The target is a bacterial protein containing a SWIM-type domain. Its binding site spans helices and loops, combining aromatic and other nonpolar side chains with charged ones.

Target sequence: MDYGMIGKIEKAKFYAQEPERIHFDTFTVRIEGDSGQEHQVAYDNGQWDCDCSFFQTRGYCSHSMTMERVLGQMIALPAVA

The starting design, a 90-residue minibinder: GPSWASMSPAERALDERFLRLVRRSLEVHERMIRDGKLEEALTQLQEDLGMIRMNMVPDNEAGRAAYRKARRMYRDVKRRVDAMRAAAAG

The binder's first helix lies along target Tyr60, Met65, Glu68, Arg69 and the tail from Leu77 to Ala81, while its second faces Phe54 and Arg58. Every structure and outcome here comes from computer prediction, with nothing measured at the bench. Substitutions are always in the binder, and each mutant is compared with the baseline, the best design so far.

What does Leu21Ala do to a side chain resting against target Tyr60 and Val80? It is predicted to impair binding severely. No reliable complex emerges, perhaps because a methyl group cannot span those residues.

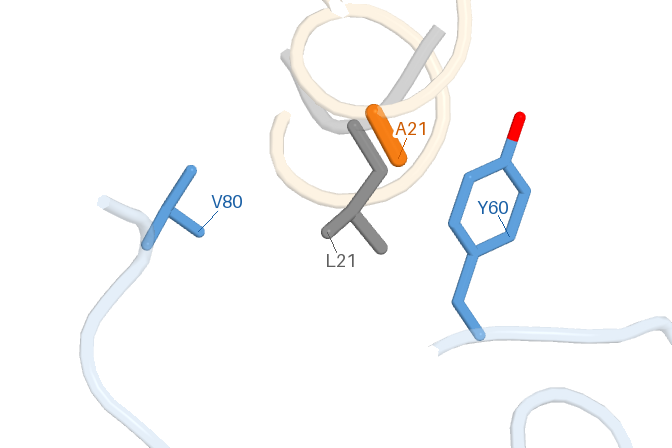
Leu21Ala near target Tyr60 and Val80, with the old side chain gray, the new one orange and target residues blue. Here and below, any dashes link polar atoms that lie close in one sampled model; the text follows the consensus of the predictions, so the two can differ.

How about Leu21Ile, at the same spot? This too is expected to reduce affinity sharply. Isoleucine keeps both partners, but binder Phe18 loses target Tyr60, suggesting that the different shape disturbs neighboring packing.

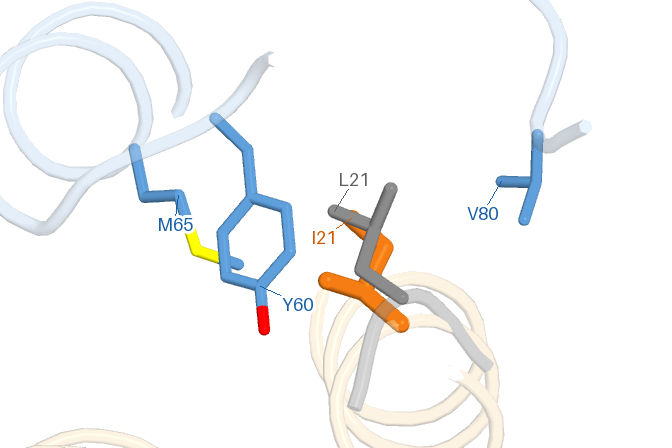
Leu21Ile with target Tyr60, Met65 and Val80.

What comes of Leu14Ala/Gln44Glu/Asp48Leu? Leu14 leans on target Glu68 and Arg69, while Gln44 hydrogen-bonds through its backbone to target Arg58 and Asp48 forms a salt bridge with it. The mutant is predicted to diminish binding greatly. It has no dependable placement, and the blame cannot be divided.

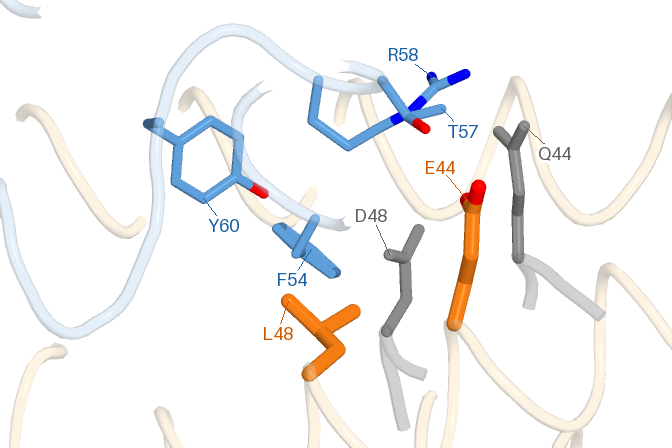
Gln44Glu and Asp48Leu beside target Phe54, Thr57, Arg58 and Tyr60.

And Leu14Asn/Val22Gly/Asp48Asn, which revisits two of those positions and alters a valine grazing target Tyr60? Affinity is expected to fall steeply, again without a trustworthy pose. Neutralizing Asp48 or putting flexible glycine in a helix could each contribute.

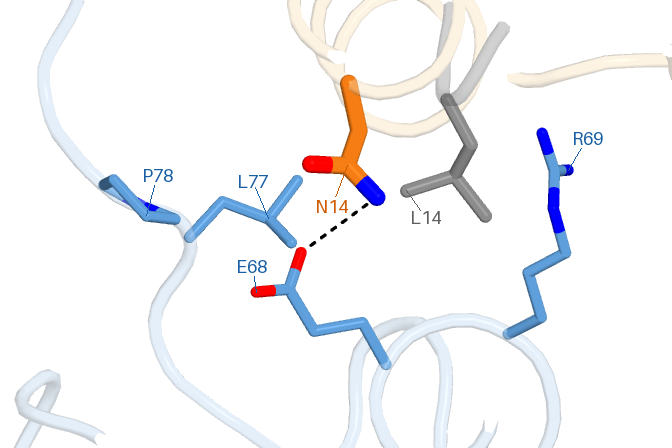
Leu14Asn near target Glu68, Arg69, Leu77 and Pro78.

Where does Phe18Ile lead, given that the ring touches target Tyr60 and Met65? It is predicted to impair binding heavily. Isoleucine keeps only Met65, probably lacking the reach to meet the tyrosine as well.

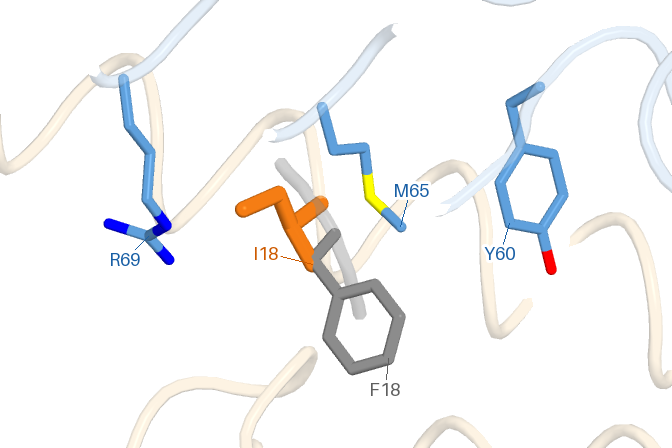
Phe18Ile with target Tyr60, Met65 and Arg69.

What happens with Leu21Tyr/Ser25Asp? Leu21 sits against target Tyr60 and Val80, and Ser25 only brushes Arg58 and Tyr60. The pair is predicted to improve binding and becomes the baseline. Tyr21 keeps leucine's partners, while Asp25 forms a salt bridge with Arg58 and a hydrogen bond to Tyr60. Binder Arg24 also gains a hydrogen bond to the Arg58 backbone. This polar network plausibly helps, though neither substitution is tested alone.

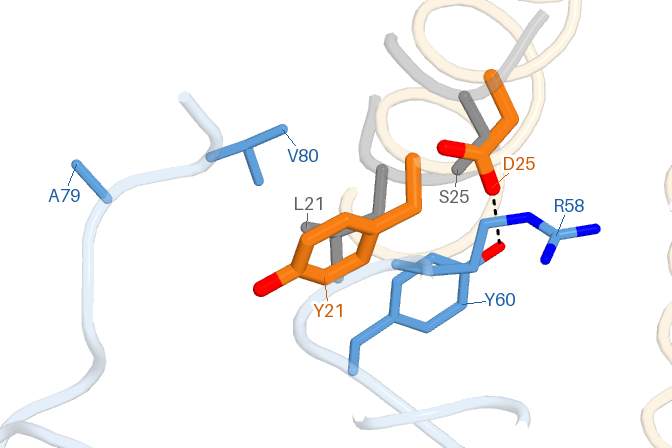
Leu21Tyr and Ser25Asp with target Arg58, Tyr60, Ala79 and Val80.

What of Gln44Ser/Val57Pro/Glu61Arg? Only Gln44 steadily meets the target, lying against Arg58 and bonding to it through the backbone. The trio is expected to enhance affinity and is carried forward. Ser44 retains just the backbone bond, and Pro57 and Arg61 make no lasting contact, so the interface does not explain the gain.

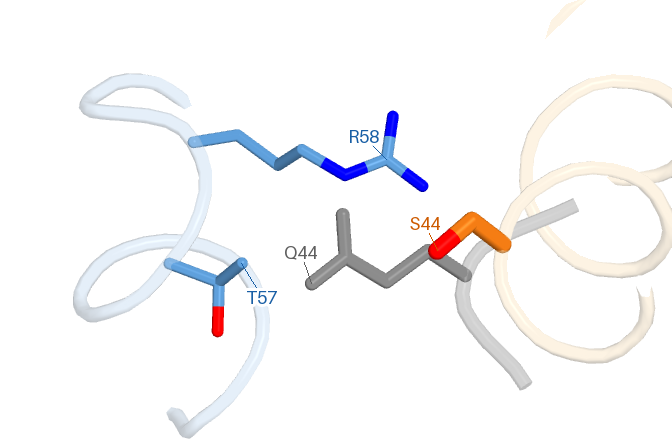
Gln44Ser near target Thr57 and Arg58.

How does Asp15Phe/Arg17Lys/Ser44Thr fare? Asp15 pairs with target Arg69, and Ser44 bonds to Arg58. Arg17 pairs with target Glu68, touches Leu77 and Pro78, and hydrogen-bonds to the Pro78 backbone. The mutant is predicted to diminish binding greatly. Thr44 keeps its bond, but Phe15 abandons Arg69 and Lys17 holds only Glu68. Other binder contacts with target Val80 and Ala81 vanish too, suggesting that arginine's broad, branched tip helps secure the tail.

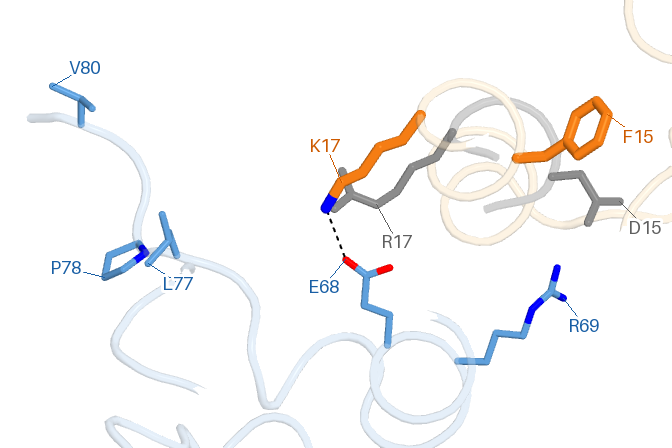
Arg17Lys and Asp15Phe with target Glu68, Arg69, Leu77, Pro78 and Val80.

Does Asp35Glu matter, at a position with no lasting target contact? Predicted binding is essentially unchanged, and the baseline stays. Glutamate keeps the charge and likewise stays clear of the target.

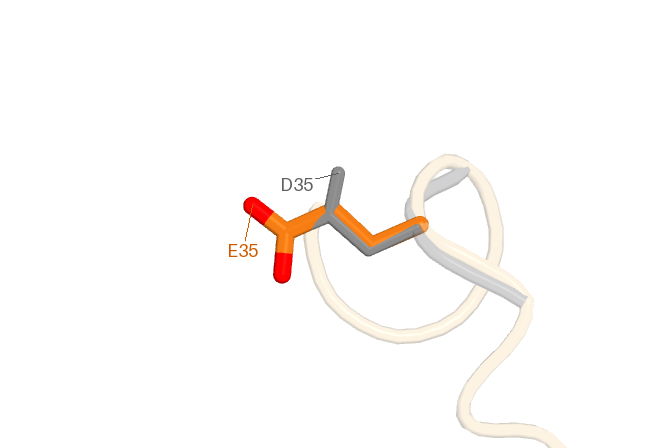
Asp35Glu, with no target residue near enough to draw.

What follows from Arg17Glu/Arg20Ile/Tyr21Phe? Arg17 links target Glu68 to the tail, Arg20 touches Val80, and Tyr21 meets Tyr60 and Val80. A large drop in affinity is expected. The model finds no convincing arrangement, and repulsion between Glu17 and target Glu68 is one possible cause.

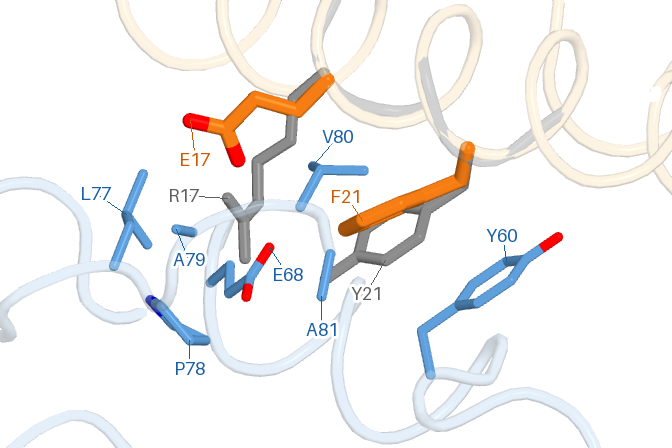
Tyr21Phe and Arg17Glu, overlaid on the baseline pose, near target Tyr60, Glu68 and the tail from Leu77 to Ala81.

And Arg17Asp/Asp25Ser/Asp48Asn, where the old residues form salt bridges with target Glu68 (Arg17) and Arg58 (both aspartates)? This is predicted to impair binding severely. The pose becomes uncertain, plausibly because charge pairing is removed in both regions at once.

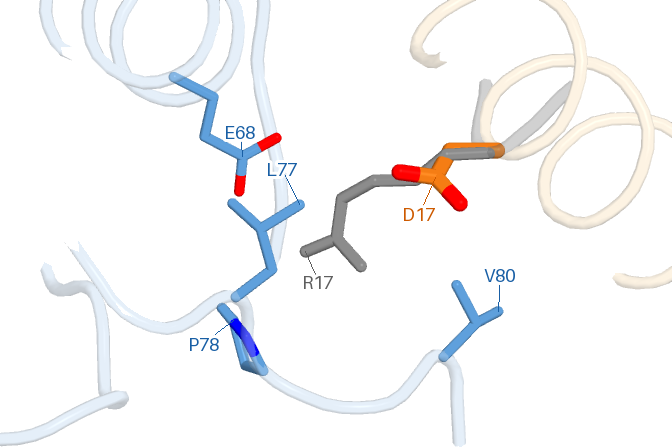
Arg17Asp, overlaid on the baseline pose, with target Glu68, Leu77, Pro78 and Val80.

What does Arg20Leu/Val22Glu bring, with Arg20 against target Val80 and Val22 skimming Tyr60? It is expected to reduce affinity substantially. Leu20 still meets Val80 and Glu22 has no stable partner, a small shift that leaves so large a loss unexplained.

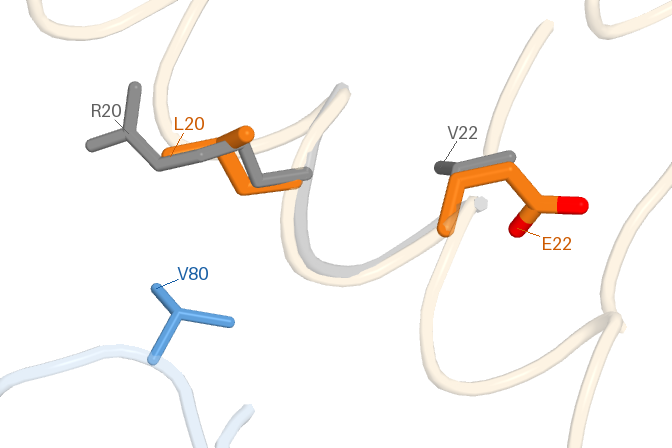
Arg20Leu and Val22Glu, with target Val80.

How does Asp48Leu behave alone, replacing a salt-bridge partner of target Arg58? It is predicted to diminish binding. Leucine only grazes target Phe54, Arg58 and Tyr60, and new hydrogen bonds from binder Ser44 and Asn55 apparently cannot make up for the missing charge.

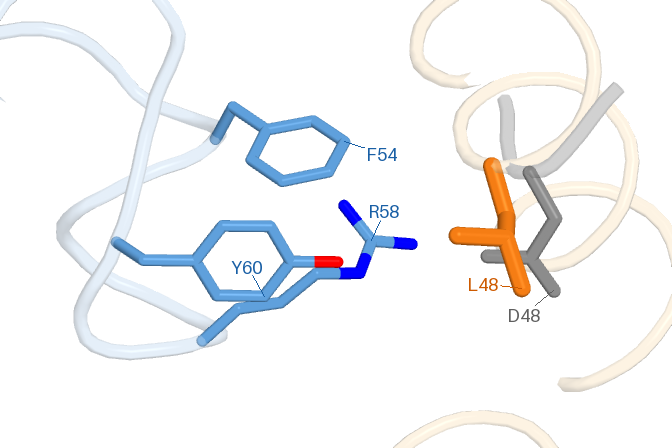
Asp48Leu with target Phe54, Arg58 and Tyr60.

What about Arg24His/Asp25Ala/Glu47Ala? All three old residues bond to target Arg58, and they also contact Ala81, Tyr60 and Phe54, respectively. The mutant is predicted to impair binding greatly. No credible complex forms, probably because much of the network around Arg58 goes at once.

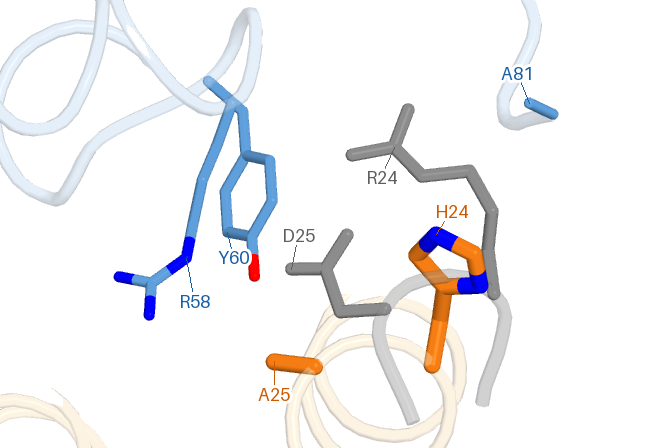
Arg24His and Asp25Ala near target Arg58, Tyr60 and Ala81.

What is the effect of Phe18Gln/Tyr21Val, swapping the rings that share target Tyr60 and touch Met65 and Val80, respectively? It is expected to reduce affinity. Gln18 hydrogen-bonds to target Glu68, Arg69 and the Met65 backbone but leaves Tyr60, while Val21 meets Tyr60, Met65 and Val80. The added bonds seem not to replace aromatic packing.

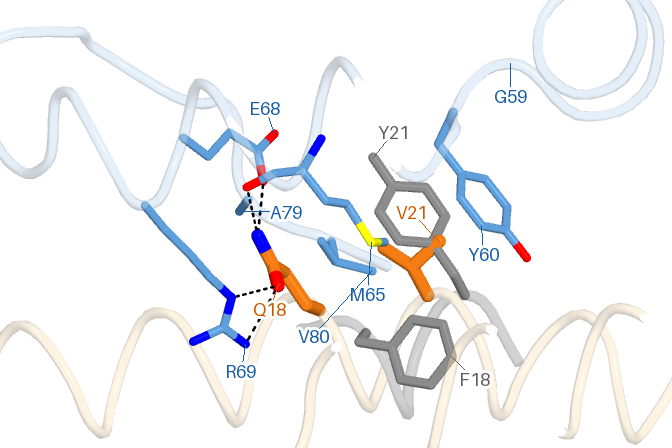
Tyr21Val and Phe18Gln with target Tyr60, Met65, Glu68, Arg69 and Val80.

And Phe18Leu by itself, between target Tyr60 and Met65? This is predicted to impair binding. Leucine holds only Met65. Like isoleucine and glutamine, it misses Tyr60, which suggests that the ring supplies the necessary reach.

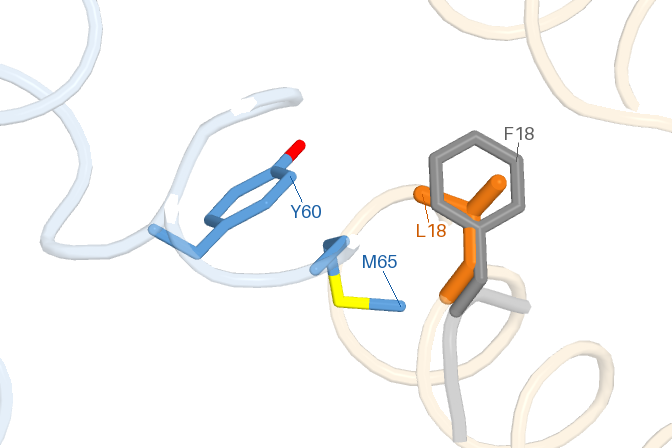
Phe18Leu with target Tyr60 and Met65.

What does Asn60Phe do, in a binder loop with no persistent target contact? It is predicted to boost binding and joins the baseline. Phe60 also stays off the target, but binder Asn55 now hydrogen-bonds to target Ser62 and rests against Met65. The effect may be indirect, through the loop settling the end of the second helix.

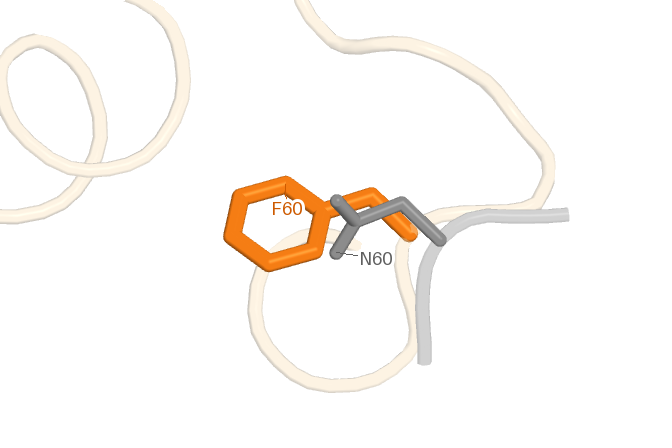
Asn60Phe, with no target residue within drawing range.

How does Leu14Val/Arg20Leu/Met51Arg turn out? Leu14 touches target Glu68 and Arg69, Arg20 touches Val80, and Met51 touches Phe54. The combination is expected to reduce affinity sharply. Leu20 and Arg51 keep their partners, but Val14 loses Glu68, binder Phe18 loses Met65, and binder Asn55 lets go of Ser62 and Met65. The packing seems to loosen broadly, with no single cause isolated.

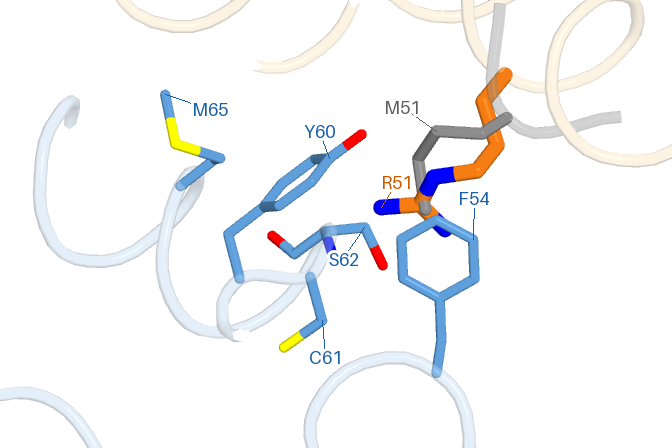
Met51Arg near target Phe54, Tyr60, Cys61, Ser62 and Met65.

What does Met51Thr do to the contact with target Phe54? The mutant is predicted to diminish binding. Threonine still touches the ring, but binder Asn55 loses its bond to target Ser62, as in the Arg51 mutant. Methionine's flexible, nonpolar chain may seat this helix better.

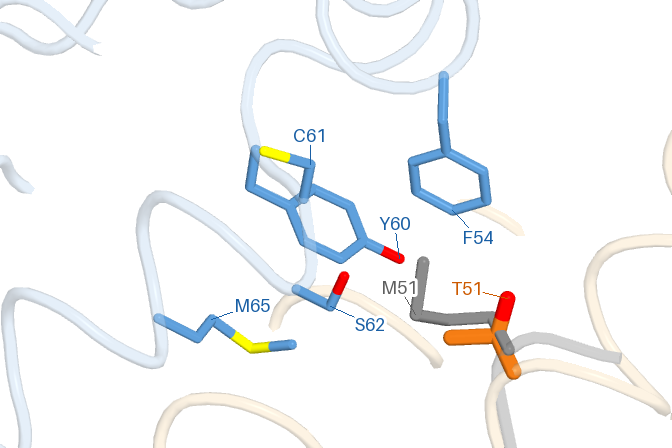
Met51Thr near target Phe54, Tyr60, Cys61, Ser62 and Met65.

The best design overall carries Leu21Tyr/Ser25Asp/Gln44Ser/Val57Pro/Asn60Phe/Glu61Arg. Its interface is modelled with confidence, and it is predicted to bind far better than the start.

Final sequence: GPSWASMSPAERALDERFLRYVRRDLEVHERMIRDGKLEEALTSLQEDLGMIRMNMPPDFRAGRAAYRKARRMYRDVKRRVDAMRAAAAG

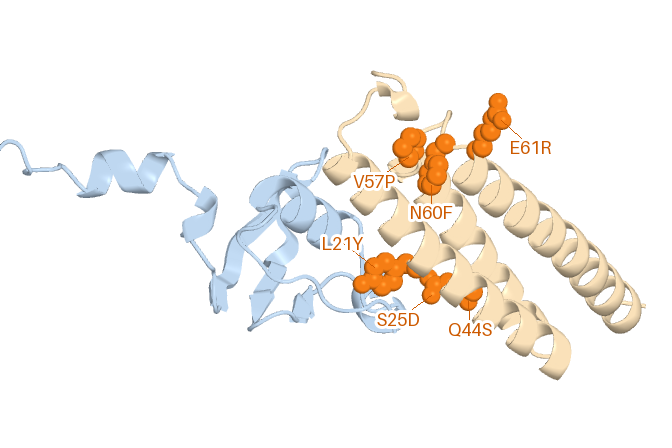
The final complex, with the target pale blue, the binder pale orange and side chains that differ from the start as orange spheres.

So what does this target want? The predictions favor acidic side chains around its Arg58, supplied by binder Asp25, Glu47 and Asp48, with Arg24 and the Ser44 backbone adding hydrogen bonds. They favor aromatic rings against target Tyr60: Phe18, which also reaches Met65, and Tyr21, which reaches Val80 and is supported only in combination with Asp25.

Around target Glu68 and Arg69, the favored arrangement is complementary charge from binder Arg17 and Asp15, with Leu14 packed alongside, though these positions are only changed in groups. Binder Arg17, Arg20 and Arg24 also hold the target's tail. On the second helix, Met51 suits target Phe54 and Asn55 meets Ser62 and Met65, possibly helped by Phe60 in the nearby binder loop.

The predictions argue against removing the ring at binder position 18, placing alanine or isoleucine at 21, shortening Met51 to threonine, stripping acids from around target Arg58, or bringing an acid up to target Glu68.